The starting design was a nanobody directed at the lysozyme inhibitor LprI N-terminal domain-containing protein. Nothing here was measured; every structure and outcome is a prediction.

Target sequence: MKTIIHTSTLFFSCLFSLAFATASHAASFNCAAAKTVTEHTICDTRSLNDADVKMATTYNIVRHLVPMGTRSIIQDQQIKWLKLRDDCRDSVSCLTDVYKMQQQRLDKYMSRIYQQGPF

Starting nanobody: QVQLVESGGGLVQAGGSLRLSCAASGFNLGIYTTGWYRQAPGKQRELVAAITSEDITTYADFVEGRFTISRGNAKNTVYLQMNSLSVEDTAVYYCATNVPNRGGGPSFYWGQGTQVTVSS

A model of the two together, with the target as the first chain:
């Protein structure tokens, strides 16, 4: 005599896990590990997240393609810029402006790299 | 009341110099980031220079070493020394400070602007 219901009709409850884990990594830091109000603001604001990805991508390209002396200057500028960014705290307008300024600076280095092209 | 007042603008010949001042009242500038912005006719406002609460300075690429931002904490004032001015520097210059608020209102405060006109 068996009295136990072996129904697997409860299997649907286990499948809700998390098909919604979006790519939470901003290119300069991991949004899943965001600690500061500034990092949370960047992660929670699509335009700032996109600006951070673009800036970090440009920075990594530039620092690998420029001569050693220029690389050091760009790295020092990046360190100073990060402190300026973090002093924006949770102000989206402040963050938007500081990302725009840094992107324009990095784009100038990219333009110089392209001018070294085949002719 | 939090207030920022710019001064020191004016008409100057190309190659000349101006010193802009941003005086604050109602809060201590020395513990916040202050930025100088400019807006030329028909253009978007752009960040020129910034100084952090720790006196770390950053400049836009078009500054090219010609401008210096500094802080006079005894006078609650941030300065922009502008040297080797050219016609492309003609704009209204604004200062702005990121001041946290406790009521959820705006946290970024602007001055009224000061006109800089560089003639050739």
């Amino acid at each position: 005599m068996k009295t136990i219901i072996h129904t697997s009709t409860l299997f649907f409850s286990c499948l809700f896990s998390l098909a919604f884990a979006t790519a939470s990594h901003a290119a300069s830091f991991n949004c899943a590990a965001a600690k500061t109000v500034t990092e949370h603001t960047i992660c929670d604001t699509r335009s700032l997240n996109d600006a951070d990805v673009k800036m970090a991508t440009t920075y990594n390209i530039v620092r690998h393609l420029v001569p050693m002396g220029t690389r050091s200057i760009i790295q020092d500028q990046q360190i100073k810029w990060l402190k300026l960014r973090d002093d924006c705290r949770d102000s989206v307008s402040c963050l938007t402006d500081v990302y725009k300024m840094q992107q324009q600076r990095l784009d100038k280095y990219m333009s110089r790299i392209y001018q070294q092209g085949p002719f | 009341q939090v207030q920022l007042v710019e001064s020191g603008g004016g008409l100057v010949q190309a190659g000349g110099s101006l010193r802009l001042s941003c005086a604050a009242s109602g809060f201590n500038l020395g513990i916040y980031t202050t930025g100088w912005y400019r807006q030329a006719p028909g253009k978007q406002r752009e960040l020129v220079a910034a100084i952090t609460s720790e006196d770390i300075t950053t400049y836009a690429d078009f500054v090219e070493g010609r401008f210096t931002i500094s802080r006079g904490n005894a006078k609650n004032t941030v300065y922009l020394q502008m040297n080797s001015l050219s016609v492309e520097d003609t704009a209204v210059y604004y200062c702005a400070t990121n001041v946290p608020n406790r009521g959820g209102g705006p946290s970024f405060y602007w001055g009224q602007g000061t006109q800089v006109t560089v003639s050739s």

Residues are numbered sequentially along each chain, not by an antibody scheme. The nanobody sat on a mostly helical surface. Its second binding loop, CDR2, covered target Leu84 and Met101, while its Thr33 and Ser53 hydrogen-bonded to target Asp87. CDR3 lay by target Cys88, Arg89 and Cys94, and the framework reached from target Asp97 to Lys108.

## Variant 1: T33H

T33H reduced predicted binding. Binder Thr33, in CDR1, had hydrogen-bonded to target Asp87. With histidine, the nanobody could not be placed reliably, so the cause was uncertain.

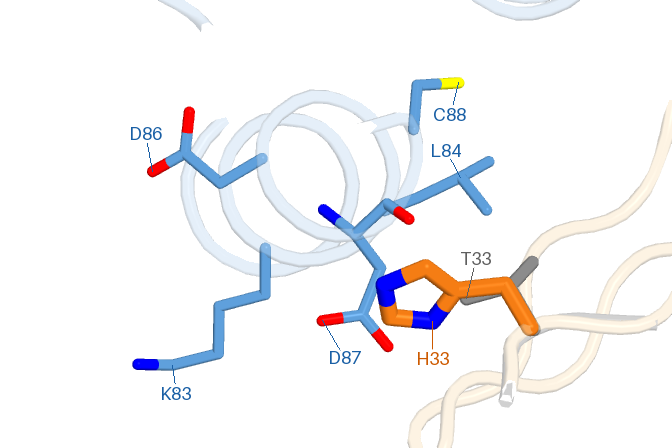
T33H overlaid on the earlier pose near target Leu84 and Asp87, with the old side chain gray, the new orange and target residues blue. In every panel, a dashed line is a polar contact in that particular model; the text goes by what most predictions agree on, which may be fewer bonds.

## Variant 2: N98Y

With N98Y, the nanobody was less likely to bind, by the model. Its Asn98, in CDR3, had hydrogen-bonded to the backbone of target Asp87 and Cys88. Tyrosine gave no dependable pose, perhaps because its ring could not fit so close to that backbone.

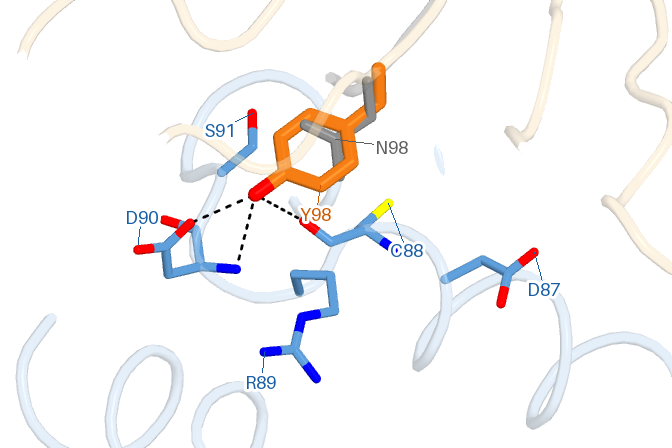
N98Y beside target Asp87, Cys88 and Arg89.

## Variant 3: F108E

F108E greatly improved predicted binding and became the current lead. Binder Phe108, in CDR3, had rested against target Cys94, whereas glutamate hydrogen-bonded to target Ser93. A polar group apparently suited this spot, despite the nearby negative charge of target Asp97.

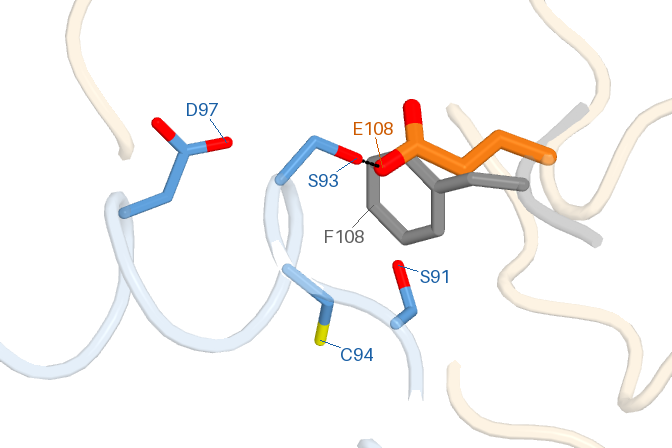
F108E with target Ser93, Cys94 and Asp97.

## Variant 4: T52R and E108W

Together, T52R and E108W sharply reduced predicted binding. Binder Thr52 had lain against target Leu84 and Asp87, and binder Glu108 had bonded to target Ser93. No convincing complex emerged. Both replacements added bulk, and either could have been responsible.

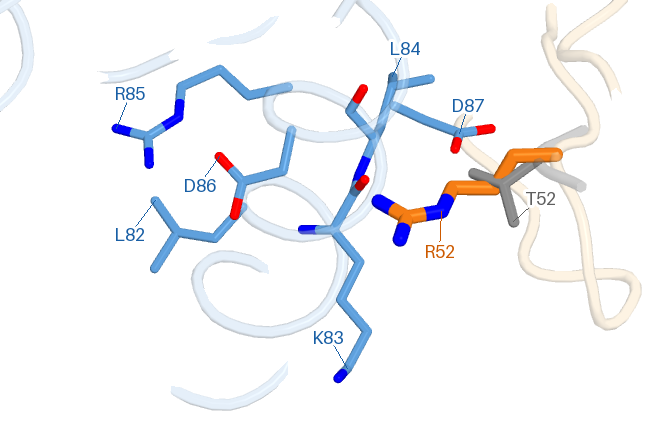
T52R overlaid on the earlier pose near target Lys83, Leu84 and Asp87.

## Variant 5: I56L and N98S

Pairing I56L with N98S made the nanobody far less likely to bind, by the model. Its Ile56 had touched target Lys80 and Lys83, and its Asn98 had held the target backbone. Serine may have been too short for that role, but with two swaps and no trustworthy pose, this remained a guess.

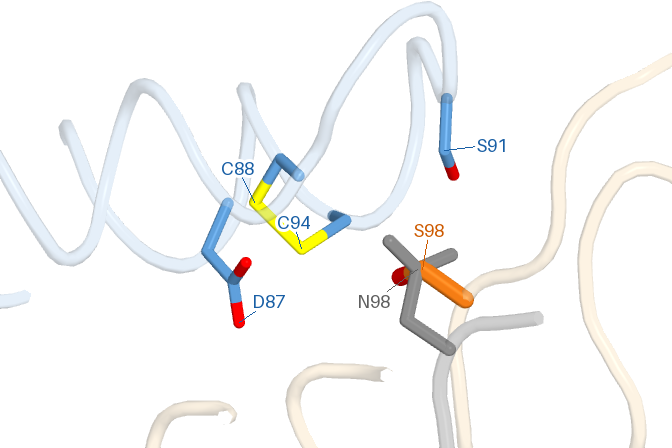
N98S near target Asp87, Cys88 and Cys94.

## Variant 6: S53G

Predicted binding was reduced by S53G. Binder Ser53, in CDR2, had made backbone and side-chain hydrogen bonds to target Asp87; glycine kept no lasting contact. Binder Thr52 also lost its packing, and binder Tyr37 its bond to target Asp97. Glycine's flexibility may have loosened the loop.

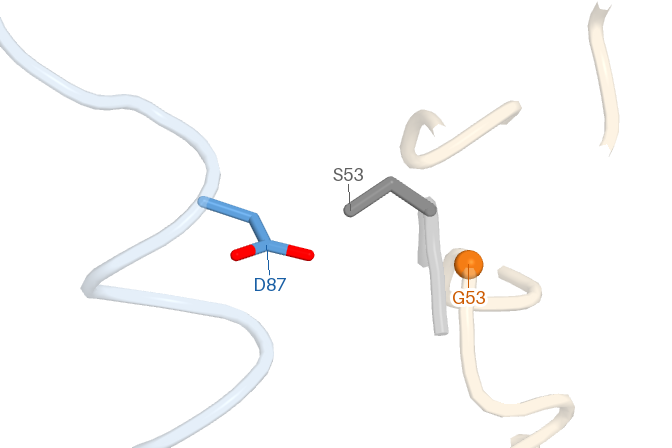
S53G beside target Asp87.

## Variant 7: T33K and I56E

T33K combined with I56E greatly reduced predicted binding. On paper the charges matched, since binder position 33 faced target Asp87 and position 56 faced target Lys80 and Lys83. Yet no reliable pose resulted. Burying a charge is costly without good pairing geometry, which might have counted against either swap.

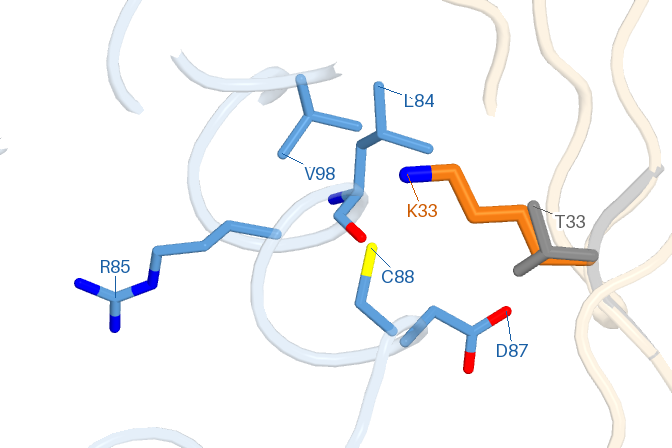
T33K overlaid on the earlier pose near target Leu84, Asp87 and Cys88.

## Variant 8: T33R and I56T

T33R with I56T left predicted binding essentially unchanged, and neither was kept. Binder Arg33 exchanged threonine's hydrogen bond for packing against target Leu84, Asp87 and Cys94, while binder Thr56 still touched both target lysines. Target Asp97 gained a salt bridge to binder Arg45 but lost its bond to binder Tyr37. Gains and losses may have balanced.

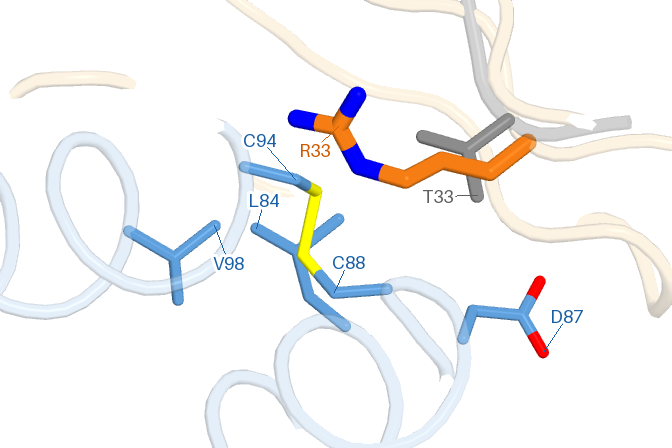
T33R with target Leu84, Asp87 and Cys94.

## Variant 9: P100R and P106A

The CDR3 swaps P100R and P106A improved predicted binding, joining F108E in the current lead. Binder Arg100 retained proline's contact with target Arg89 and added a salt bridge to target Asp87. Binder Ala106, replacing a proline with no stable contact, touched target Arg89 and made a backbone hydrogen bond to target Asp90. Removing prolines may have let the loop settle closer, though neither swap was tested alone.

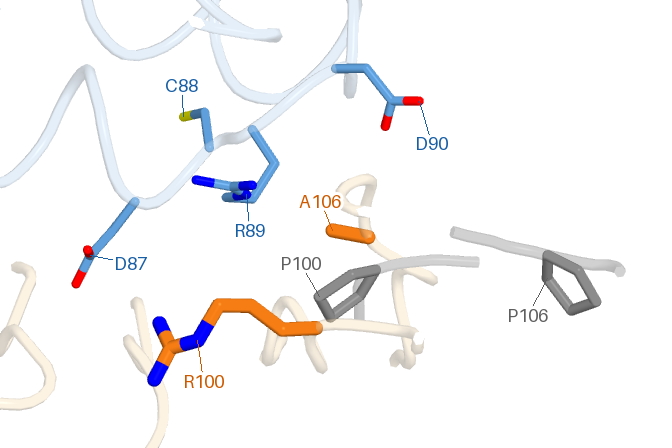
P100R and P106A with target Asp87, Arg89 and Asp90.

## Variant 10: N98D

N98D left the nanobody far less likely to bind, by the model. In the current lead, its Asn98 rested on target Cys94; with aspartate, the pose was unresolved. The two side chains are nearly the same size, so repulsion from target Asp87 was a plausible cause.

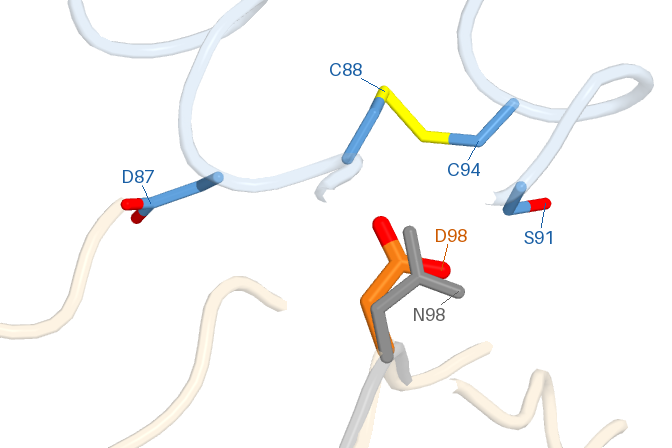
N98D overlaid on the earlier pose near target Asp87, Cys88 and Cys94.

## Variant 11: T52D

Predicted binding was greatly reduced with T52D. Binder Thr52 had packed against target Leu84, and the variant found no settled position. A carboxylate probably suited neither that hydrophobic side chain nor the neighboring target Asp87.

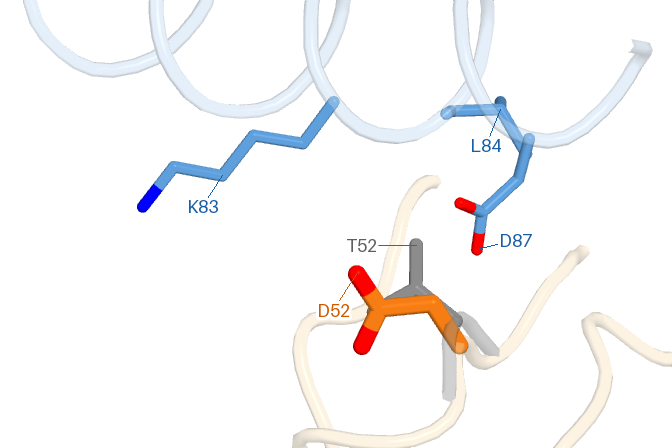
T52D overlaid on the earlier pose near target Lys83, Leu84 and Asp87.

## Variant 12: Y59L

Y59L made no appreciable difference to predicted binding and was not retained. Binder Tyr59 had only grazed target Met101 and Arg105. Leucine made a backbone hydrogen bond to that arginine, and binder Glu64 moved its salt bridge there from target Lys108. The tyrosine ring seemed dispensable.

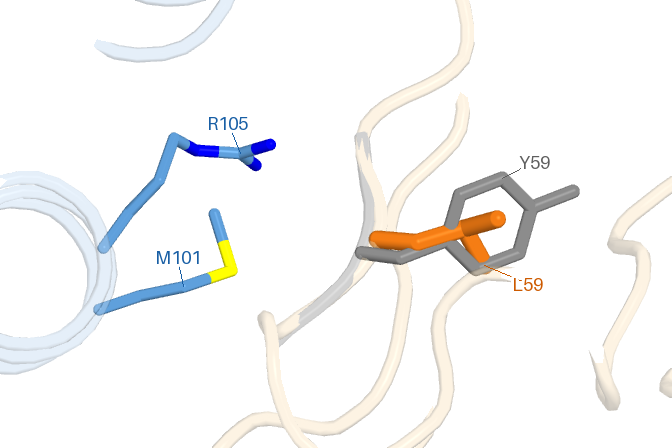
Y59L near target Met101 and Arg105.

## Variant 13: T33H and G105Y

With T33H and G105Y, predicted binding stayed about level, so the current lead stood. Binder His33 lost threonine's hydrogen bond but lay against target Leu84, Asp87 and Cys94. Binder Tyr105 reached target Val37 and Asp90, whereas glycine had merely brushed target Arg89 and Asp90. T33H alone had hurt the starting design, so the tyrosine or the intervening CDR3 swaps may have compensated.

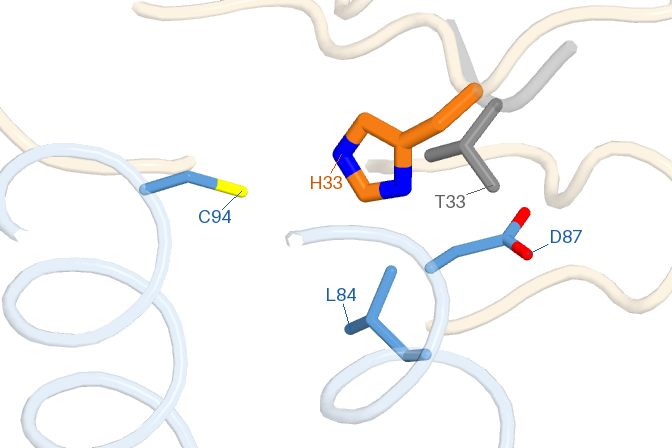
T33H with target Leu84, Asp87 and Cys94.

## Variant 14: R100K

Predicted binding was effectively unchanged by R100K, and arginine stayed. Binder Lys100 still touched target Arg89 but lacked the salt bridge to target Asp87, suggesting that the bridge contributed little.

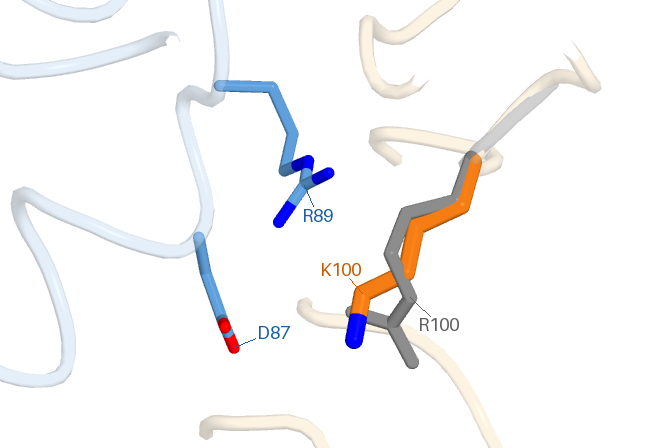
R100K beside target Asp87 and Arg89.

## Variant 15: S53N

The S53N variant was about as likely to bind as the current lead, by the model, and was set aside. Binder Asn53 only skimmed target Asp87, losing serine's hydrogen bonds, and binder Thr52 and Arg100 lost packing. A new salt bridge from binder Glu54 to target Lys83 may have offset this.

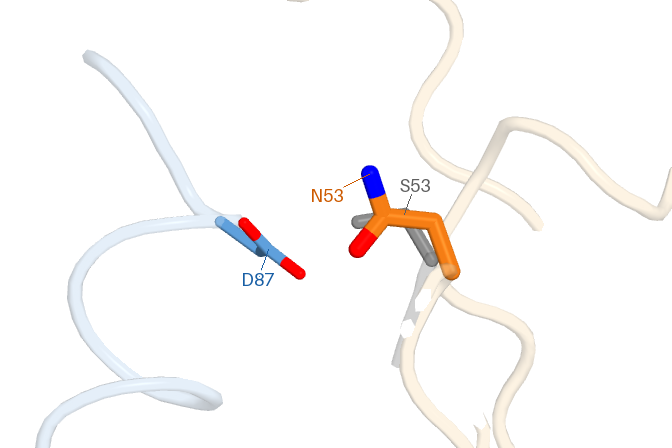
S53N beside target Asp87.

## Variant 16: A50T

A50T reduced predicted binding. Both alanine and threonine at this CDR2 position touched target Leu84. Elsewhere, binder Thr33 lost packing against target Asp87 and binder Leu47 gained it against target Asp97. These contacts did not clearly explain the result, although a branched side chain may have crowded the site.

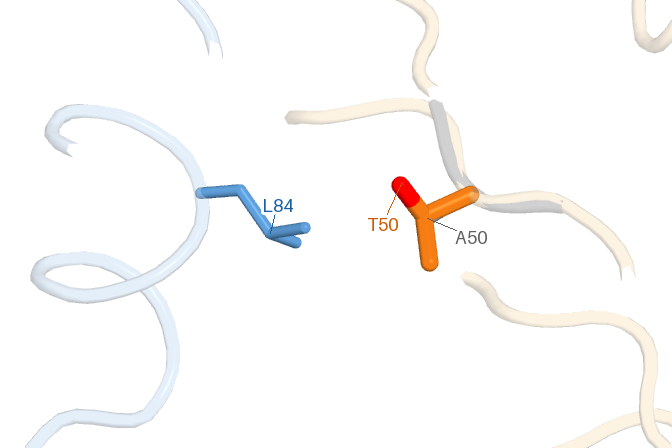
A50T against target Leu84.

## Variant 17: T58N

T58N made the nanobody more likely to bind, by the model, and entered the current lead. Binder Asn58 preserved threonine's packing against target Leu84 and Met101 while adding hydrogen bonds to target Arg105 and the backbone of target Lys80. An amide can both donate and accept hydrogen bonds, and its longer reach probably brought both partners within range.

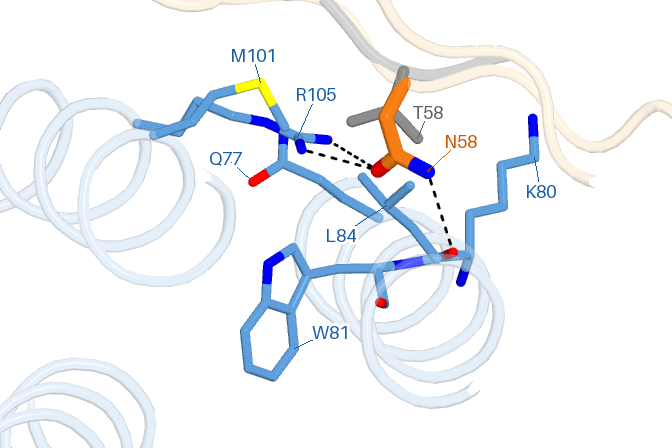
T58N among target Lys80, Leu84, Met101 and Arg105.

## Variant 18: N58F

N58F sharply reduced predicted binding. Binder Phe58 pressed against target Lys80, Trp81, Leu84 and Met101 but could not make asparagine's hydrogen bonds. Binder Gln44 and Asp61 also lost their bonds to target Lys100 and Lys108, respectively. Broader hydrophobic contact apparently could not replace these polar links.

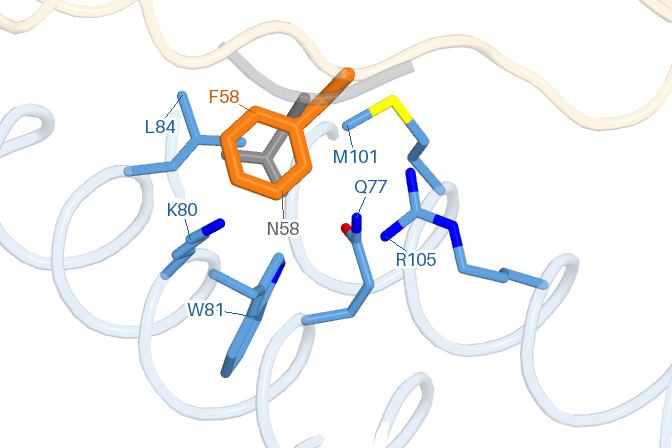
N58F among target Lys80, Trp81, Leu84 and Met101.

## The resulting design

Variant 17, carrying F108E, P100R, P106A and T58N, was the best overall. Its predicted binding was greatly improved over the start, and its interface was modelled with confidence.

Final nanobody: QVQLVESGGGLVQAGGSLRLSCAASGFNLGIYTTGWYRQAPGKQRELVAAITSEDITNYADFVEGRFTISRGNAKNTVYLQMNSLSVEDTAVYYCATNVRNRGGGASEYWGQGTQVTVSS

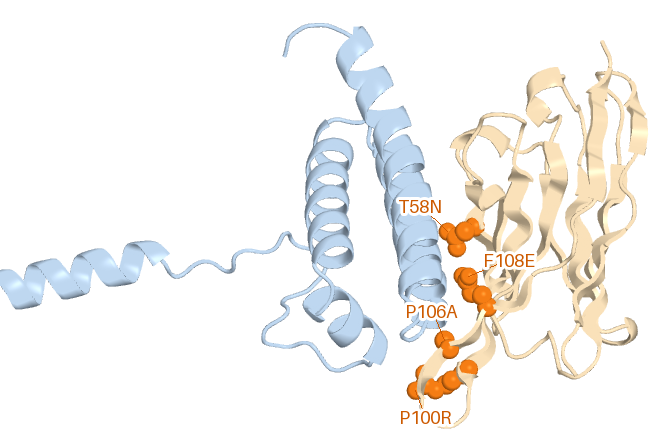
The final complex, with the target pale blue, the nanobody pale orange and side chains that differ from the start as orange spheres.

## What this target wants

The predictions favor compact binder side chains around target Leu84 and Met101: alanine at 50, threonine at 52 and asparagine at 58, which combined packing with hydrogen bonds. Binder Thr33 and Ser53 held target Asp87, although some replacements were tolerated when other contacts appeared. The binder's framework residues Tyr37, Gln44, Leu47, Asp61 and Glu64 extended the interface but were never swapped.

In CDR3, the predictions favor glutamate at 108, facing target Ser93, and Arg100 with Ala106 in place of the prolines. The salt bridge from binder Arg100 was absent in the final model, so that pair's benefit probably lay elsewhere. They also favor keeping binder Asn98, even though it was not among the final contacts.

The binder changes they argue against are aspartate at 52 or 98, aromatic rings at 58, 98 or 108, glycine at 53 and added bulk at 50.